# Shaping an antibody Fv against a bacterial DUF3303 domain-containing protein

Target sequence: MKHMIEWAFSSDTYERGMKQFLETGGPDPEGVKTIGRWHAPGSKYGFHLVEADPVDVTKLTAQWASLVDVTITPVIDDEEAKKGLSATF

Starting Fv sequence: VH: EVQLVESGGGLVQPGGSLRLSCAASGFDFDDRKVHWVRQAPGKGLEWVASIDTYDGDTYYADSVKGRFTISADTSKNTAYLQMNSLRAEDTAVYYCARPYSNTWGSYLRYWGQGTLVTVSS VL: DIQMTQSPSSLSASVGDRVTITCRASQSIGGFVAWYQQKPGKAPKLLIYSANYLASGVPSRFSGSRSGTDFTLTISSLQPEDFATYYCQQYRDYPFTFGQGTKVEIK

Predicted starting complex, target first:
């Protein structure tokens, strides 16, 4: 199951967050596979697409819970959308 | 389950060439990075080459730069290592390896069984 | 290039012993260190990534730690199946480099 994670630092968490990212590389816990991760220029916010069950997404977001605000949206790609839409059309 | 299988190893004379293949199988969402790591008999591990299939960027150890070429055919889920101007010191088991996901860095979660290359007159 | 200096090159220990293997990086590499186990005739197996994350399926007796540029693999209670050679690897920057390995022998 794919999830788009929109993440943002606040002014008071940005420095600690960037230090943690530079020190760790933002690794995936087991059960979470990064498909892509994008930073807006300056890295105050960005987008992180993962393949994982919702429980495992929680492992990832918990690692960053004191540093970022997140919005998590389930998403599907074109082939998945085609399969679902074909049931009706 | 992800599986990696190397092939193409063998005995070759100095100055000769070989092409190694690394075929991936199993269900995987995206395959962006492939690495070759070698191990001479009785010795440690040495990184050889990497390719990022997203942008085609390639990286080589100094010991092989100019002689080896890494490439990939994503439609066949296969990476290649073209080895030219082979030397005795290239004698090793060659592993292909891949990271777990597309995060920063390339720790090597998946490994093939290795293929032996012997360079000897 | 980043050098990874691994010690010791070999050790012997009894089942149940606590075993510690260290790697020192020649420059700052953050936590971009992996640890591998290799048994004779087999491919390496990932144990630890990001200095202290345990890979899936790896027994909890394995752990990793970091202090500055010093990295440690610990086996809390050595088992007979832990006879192997262990390697650290930095993956911060190309060229990726490995420690020279530590052979662990069970008495």

The target is a DUF3303 domain-containing protein from bacteria. The site runs from a helix (F21 to T24) through a loop (G25 to V32) into a strand (K33, T34, I35 and R37), and also includes helical Q63. It mixes charged side chains with nonpolar ones.

Nothing here has been tested at the bench: structures and effects on binding are all model predictions. Antibody residues are numbered sequentially along each chain. Each mutant is built from, and compared with, the current lead, the best design up to that point. The first lead is the starting Fv, which the model cannot place reliably on the target.

## 1. Heavy-chain W104Y with light-chain G30M and Y53T

These mutations likely make the Fv a looser binder. They shrink aromatic side chains in CDR-H3 and CDR-L2 and replace a CDR-L1 glycine with methionine. Neither parent nor mutant has a dependable binding mode, so contacts cannot explain the decline. The starting Fv remains the lead.

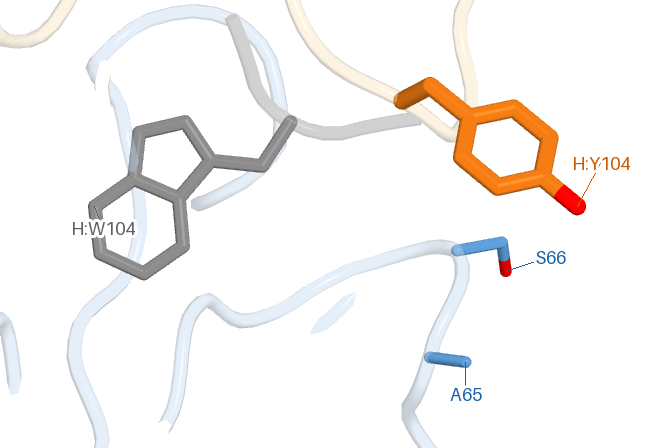
Heavy-chain W104Y near target A65 and S66, with the old binder laid onto the new pose; in the close-ups the old side chain is gray, the new one orange and target residues blue. Here and below, any dashes link polar atoms that lie close in one sampled model; a bond that most other predictions lack is treated as absent in the text.

## 2. Heavy-chain D30Y and D55S with light-chain G31N

Applied to the starting Fv, this set is predicted to be highly beneficial for binding. A defined binding mode emerges. In CDR-H1, heavy-chain Y30 rests against target I35, a nonpolar partner better suited to a ring than to aspartate. In CDR-L1, light-chain N31 forms a backbone-to-backbone hydrogen bond with target E23. Heavy-chain S55, in CDR-H2, makes no lasting contact.

The mutations arrive together, so none can take sole credit. All three carry forward in the new lead.

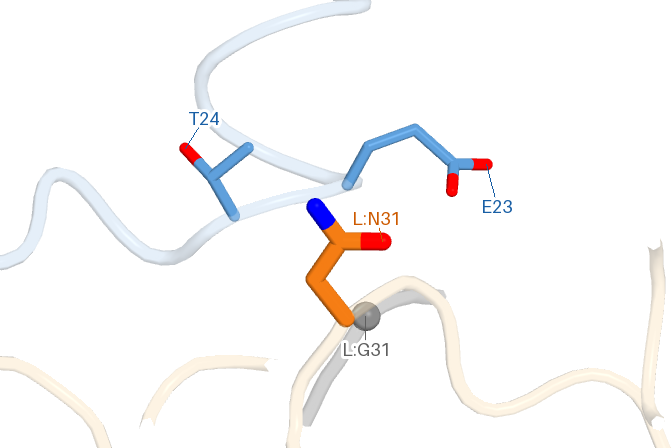
Light-chain G31N with target E23 and T24.

## 3. Heavy-chain Y100F

With Y100F, modelled binding holds steady. This CDR-H3 residue lies against target K33 as either tyrosine or phenylalanine, and light-chain Y53 picks up contact with target D28. An aromatic face suits the hydrocarbon stem of lysine, and the hydroxyl appears dispensable. The current lead keeps Y100.

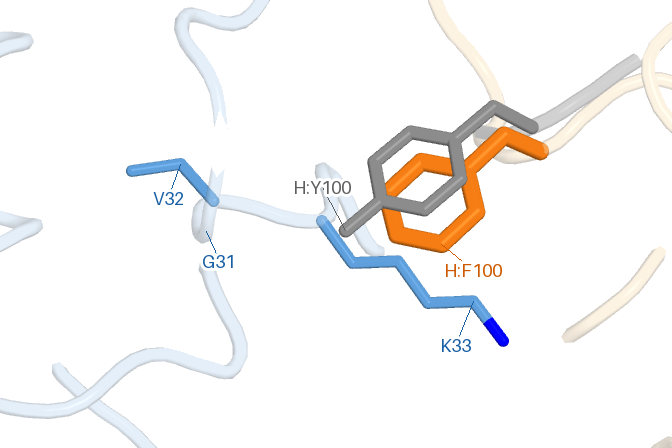
Heavy-chain Y100F with target G31, V32 and K33.

## 4. Light-chain S56G

S56G leaves predicted binding essentially as it is. Serine at this CDR-L2 position only grazes target E30, as does glycine, so there seems little to lose in this lead. Light-chain Y53 again gains contact with target D28. The mutation is not adopted.

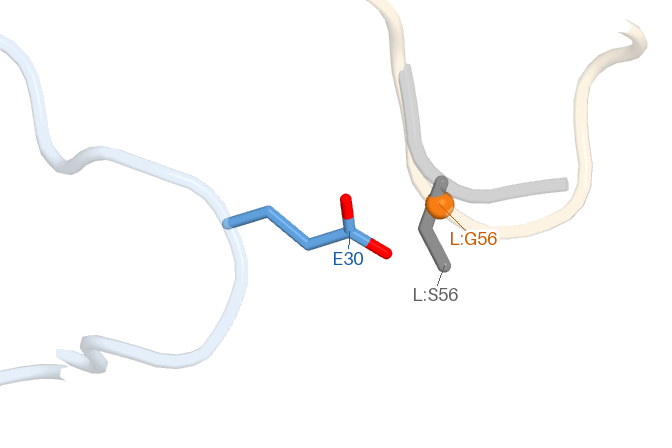
Light-chain S56G with target E30.

## 5. Heavy-chain Y30D with light-chain F32L

When these mutations are combined, computed binding gets much worse. Restoring aspartate at heavy-chain position 30 gives up the contact with target I35. Light-chain F32, in CDR-L1, covers target E23, T24 and G25 at the end of the helix, whereas leucine merely brushes that surface and L22. Target K33 also loses its salt bridge to heavy-chain D31 and its packing with heavy-chain S101.

Two rings disappear at once, and either loss could be responsible. The current lead stands.

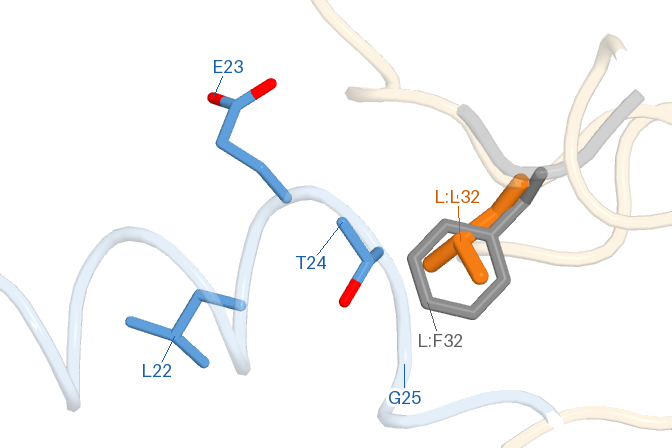
Light-chain F32L with target L22, E23, T24 and G25.

## 6. Heavy-chain S101E

The predicted outcome for S101E is a loss of affinity. This CDR-H3 serine hydrogen-bonds to target D28 while fitting against target K33 and T34. Glutamate bonds to the D28 backbone instead, leaves the strand, and brings its negative charge close to that of D28.

Light-chain Y53 gains contact with target D28, but heavy-chain N102 loses its backbone bond to target T34, and light-chain F32 loses contact with target E23. Both extra length and charge repulsion are plausible causes. Serine stays.

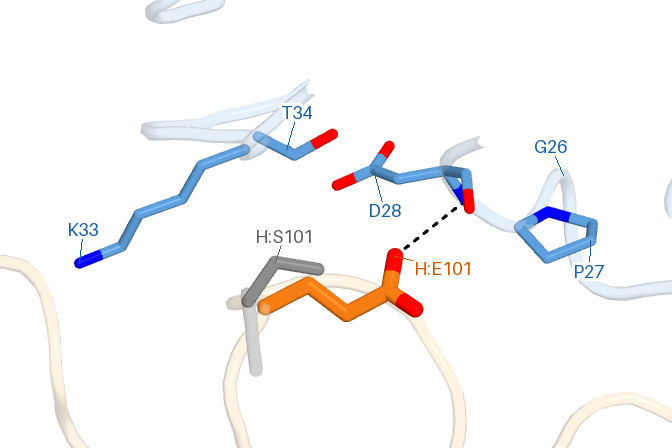
Heavy-chain S101E with target G26, P27, D28, K33 and T34.

## 7. Heavy-chain Y100W with light-chain G30H and F32Y

This combination likely makes the Fv a far looser binder. In the current lead, heavy-chain Y100 meets target K33, light-chain F32 covers target E23 to G25, and light-chain G30 skims E23. The mutant can no longer be placed with confidence. Every replacement adds bulk, so crowding is possible, but its source cannot be located. None is kept.

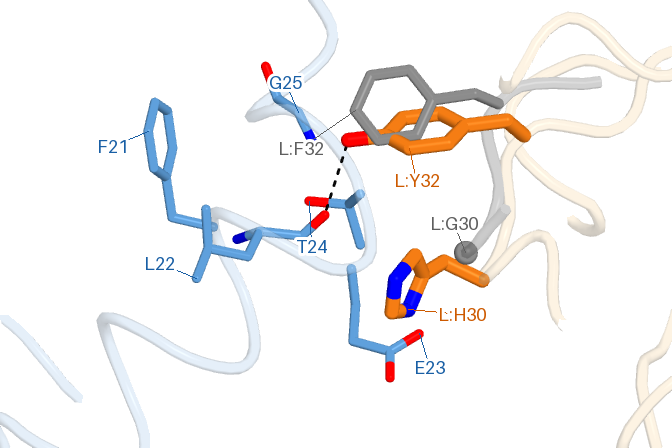
Light-chain F32Y and G30H with target F21, L22, E23, T24 and G25.

## 8. Heavy-chain G105K and S106D

This CDR-H3 pair is predicted to be beneficial for binding. Neither position touches the target consistently, before or after mutation. The gains appear elsewhere: heavy-chain D28, in CDR-H1, forms a salt bridge with target K33, and light-chain Y53 reaches target Q63.

Replacing a flexible glycine and adding opposite charges may steady the loop, although the contacts do not establish this. Both mutations enter the new lead.

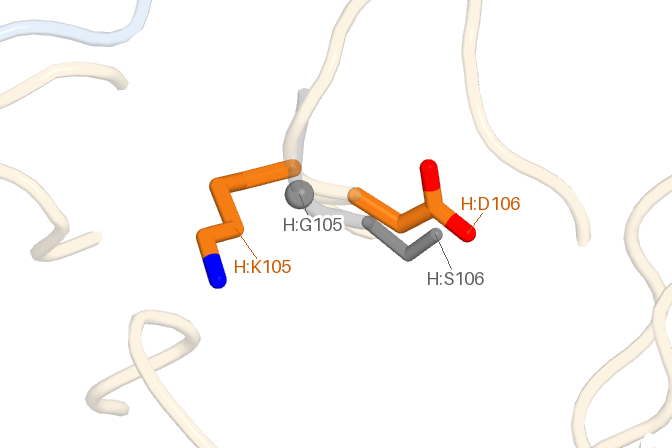
Heavy-chain G105K and S106D, with no target residue close enough to be drawn.

## 9. Heavy-chain Y100N with light-chain Y49E

With these mutations, modelled binding drops sharply. Heavy-chain Y100 now packs against target V32 and K33, while light-chain Y49, a framework residue, lies against target D28 and hydrogen-bonds to its backbone. The mutant has no reliable binding mode. Asparagine offers little nonpolar surface, and glutamate would put an acid beside an acid; either could contribute. The current lead retains both tyrosines.

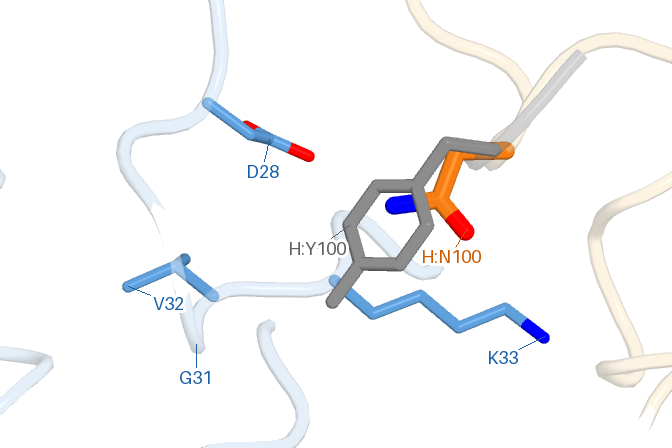
Heavy-chain Y100N with target D28, G31, V32 and K33, the mutant being laid onto the earlier design's pose.

## 10. Heavy-chain D28Y with light-chain Y49W

This pair greatly weakens predicted binding, and the model loses a clear placement for the Fv. Tyrosine cannot reproduce the salt bridge from heavy-chain D28 to target K33. Tryptophan alters the size and bonding geometry of light-chain position 49, where tyrosine engages the backbone of target D28. The effects cannot be separated, and the lead is unchanged.

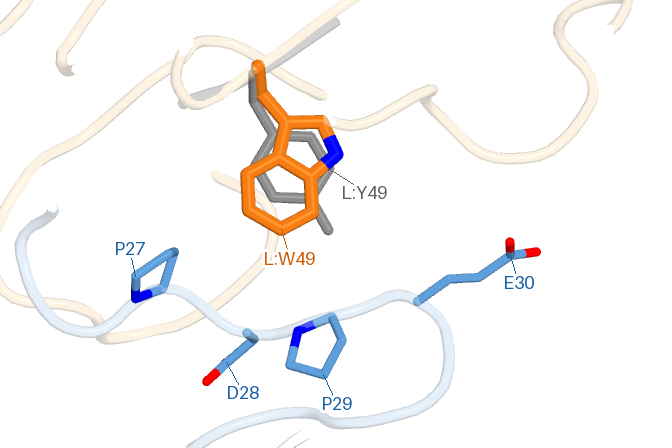
Light-chain Y49W with target P27, D28, P29 and E30.

## 11. Heavy-chain Y30D with light-chain G30V

Here, computed binding gets much worse, with no trustworthy pose remaining. The heavy-chain ring against target I35 is removed, and a branched side chain replaces the light-chain glycine at the edge of target E23. Y30D also occurs in mutant 5, which suggests that the ring matters, but it has a companion mutation each time. Neither change is kept.

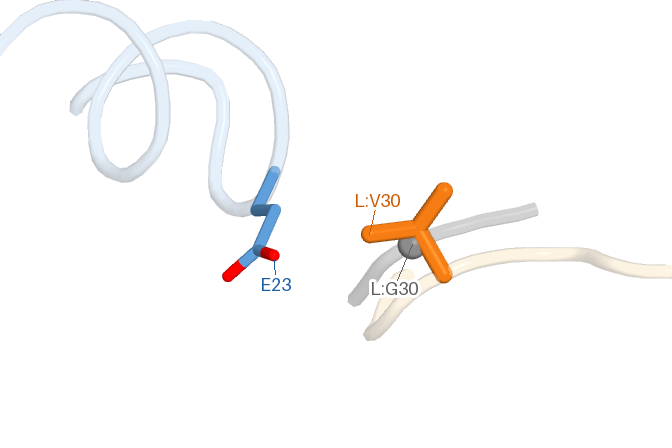
Light-chain G30V with target E23.

## 12. Light-chain G30K and S56G

The prediction for this pair is a large loss of affinity. Light-chain K30 contacts target E23 more fully than glycine does, but forms no salt bridge, and neighboring N31 and F32 lose packing with target T24 and E23, respectively. Light-chain S56, which in this lead touches and hydrogen-bonds to target E30, gives way to a glycine with only a backbone bond. A new bond from heavy-chain Y100 to the target G31 backbone does not compensate.

S56G is neutral in mutant 4, but serine does less in that earlier lead, so lysine cannot be assigned all the blame. The current lead stands.

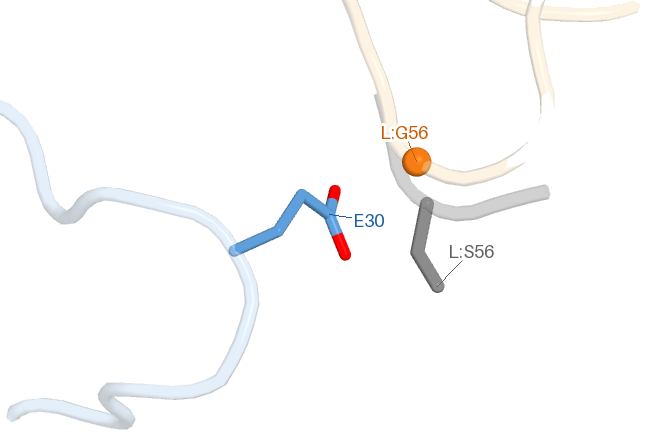
Light-chain S56G with target E30.

## 13. Heavy-chain Y100T with light-chain Y49I

These substitutions likely produce a much looser binder, whose position on the target is uncertain. Threonine lacks the broad face that heavy-chain Y100 presents to target V32 and K33, and the isoleucine side chain cannot hydrogen-bond to target D28 as light-chain Y49 does. Mutant 9 changes the same positions with different chemistry, suggesting that at least one tyrosine is hard to spare. Both stay.

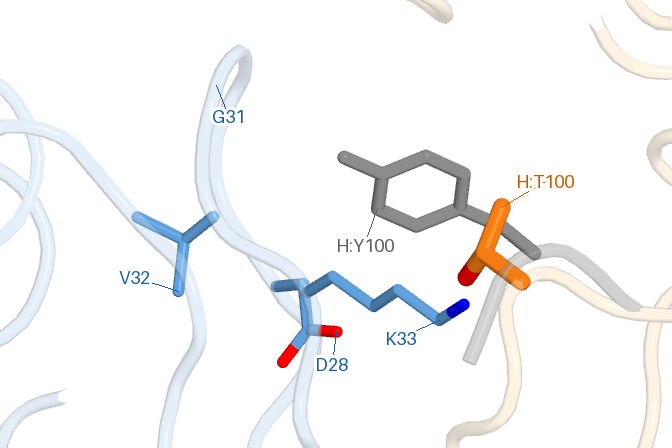
Heavy-chain Y100T with target D28, G31, V32 and K33.

## 14. Heavy-chain S101Q

Applied to the current lead, S101Q is predicted to be strongly detrimental. Like glutamate, glutamine lies against target D28 and bonds to its backbone, giving up serine's hydrogen bond and its fit against target K33 and T34. Because glutamine is neutral, repulsion cannot explain both results. The simpler inference is that this position needs a short side chain, and serine is retained.

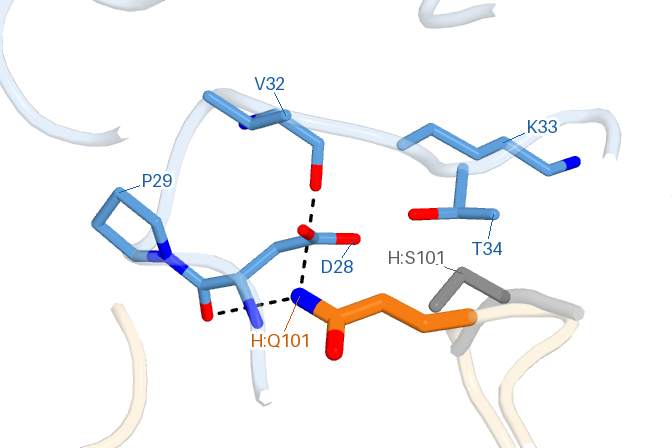
Heavy-chain S101Q with target D28, P29, V32, K33 and T34.

## 15. Light-chain A51V

With A51V, modelled binding rises. Neither alanine nor valine at this CDR-L2 position makes steady contact with the target, so the contacts offer no explanation. Valine might support the loop from behind, but that is conjecture. The mutant becomes the current lead.

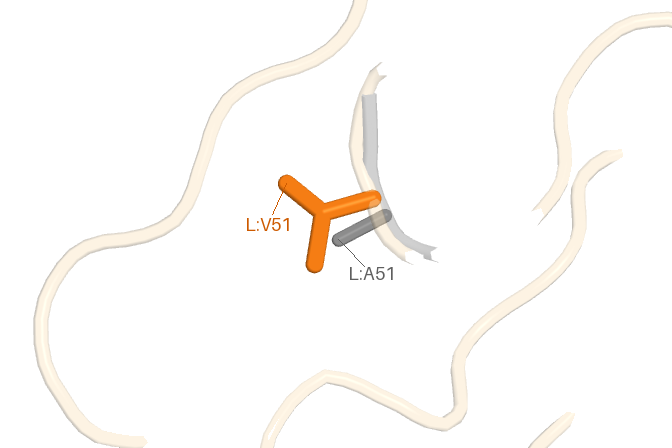
Light-chain A51V, with no target residue close enough to be drawn.

## 16. Heavy-chain Y30W with light-chain F32R and S56T

This set severely weakens predicted binding and leaves no convincing pose. It enlarges the heavy-chain ring against target I35, replaces the flat light-chain ring over target E23 to G25 with a flexible cation, and adds a branch where the light-chain backbone bonds to target E30. Any attraction between arginine and E23 is apparently insufficient to rescue the combination. The lead is unchanged.

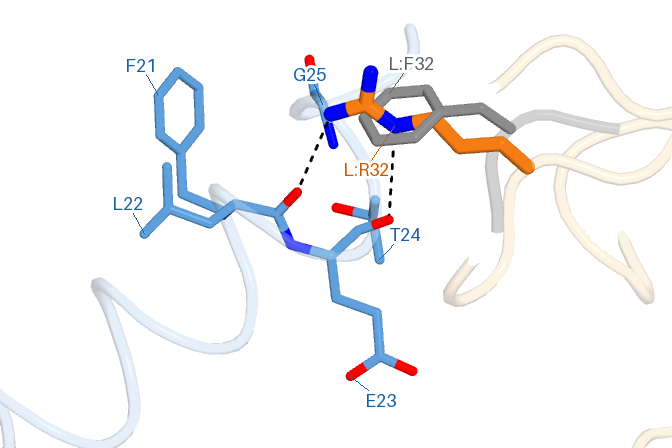
Light-chain F32R with target F21, L22, E23, T24 and G25.

## 17. Heavy-chain Y30F and Y100N with light-chain Y49W

For this combination, computed binding gets much worse, although a pose survives. Heavy-chain F30 still meets target I35. Light-chain W49 preserves the bond to the target D28 backbone and adds packing with P29 and E30. Heavy-chain N100 trades packing against target V32 and K33 for a bond to the V32 backbone, and heavy-chain S101 gains one to the target T34 backbone.

More hydrogen bonds need not mean a better interface. Loss of the Y100 ring is a plausible cause, though not isolated here. No mutation is carried forward.

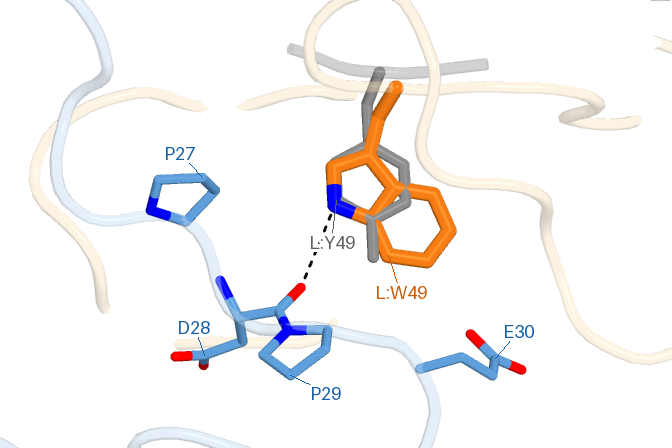
Light-chain Y49W with target P27, D28, P29 and E30.

## 18. Heavy-chain N102H

The predicted outcome for N102H is a large loss of affinity. This CDR-H3 asparagine grips the target strand with a backbone-to-backbone bond to T34 and side-chain bonds to the backbone of T34 and I35. Histidine keeps the former but replaces the latter with packing against I35. Neighboring heavy-chain S101 also loses its packing with target K33 and T34. The compact amide probably matches the strand edge in a way the ring cannot, and asparagine stays.

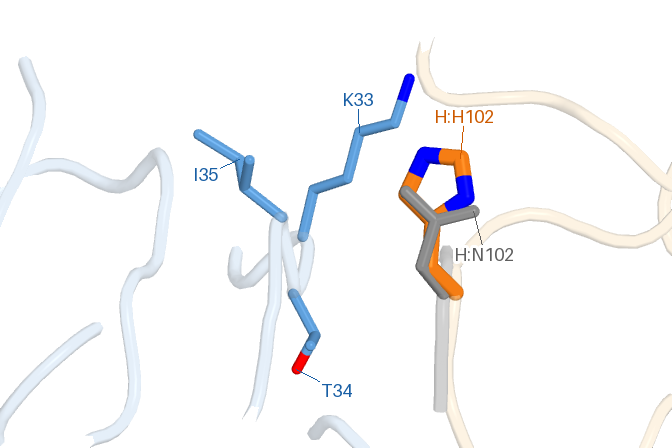
Heavy-chain N102H with target K33, T34 and I35.

## The resulting design

Mutant 15 is the best overall, carrying heavy-chain D30Y, D55S, G105K and S106D with light-chain G31N and A51V. Its predicted binding is far better than that of the starting Fv, and its modelled interface has moderate confidence.

Final Fv sequence: VH: EVQLVESGGGLVQPGGSLRLSCAASGFDFYDRKVHWVRQAPGKGLEWVASIDTYSGDTYYADSVKGRFTISADTSKNTAYLQMNSLRAEDTAVYYCARPYSNTWKDYLRYWGQGTLVTVSS VL: DIQMTQSPSSLSASVGDRVTITCRASQSIGNFVAWYQQKPGKAPKLLIYSVNYLASGVPSRFSGSRSGTDFTLTISSLQPEDFATYYCQQYRDYPFTFGQGTKVEIK

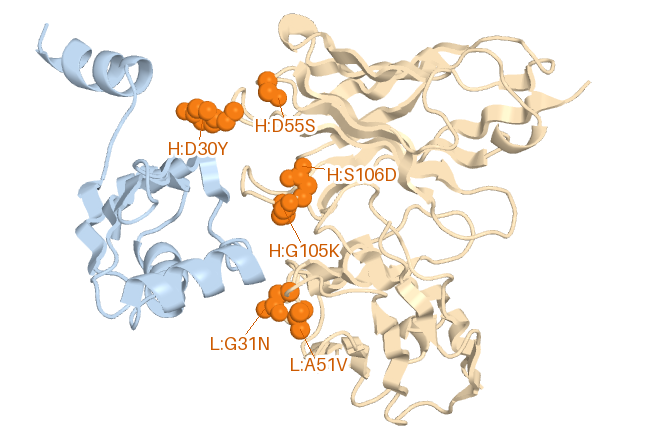
The whole final complex, with the target pale blue, the binder pale orange and side chains that differ from the start shown as orange spheres.

## What this target wants from a binder

Along the target strand, the predictions favor a short polar side chain at heavy-chain 101 and an asparagine at 102 to bond to the backbone of T34 and I35. These preferences have the clearest support, from single mutations. Target K33 is met by acidic heavy-chain D28 and D31 and by a ring at heavy-chain 100, where tyrosine and phenylalanine fare alike. Heavy-chain Y30 covers target I35.

At the helix, heavy-chain W104 rests against target F21 and L22, and light-chain F32 covers E23 to G25. Target E23 also takes a backbone bond from light-chain N31 and a salt bridge from light-chain R66. Along the loop, light-chain Y49 and S56 supply hydrogen bonds to target D28 and E30, while light-chain Y53 spans P27 to P29 and bonds to Q63.

The predictions disfavor longer side chains at heavy-chain 101 and histidine at 102. Combinations that remove the contacting rings or enlarge light-chain G30 also fare poorly, although individual blame is uncertain. Positions just outside the interface deserve attention too: the heavy-chain K105 and D106 pair and light-chain V51 improve predicted binding without steadily touching the target.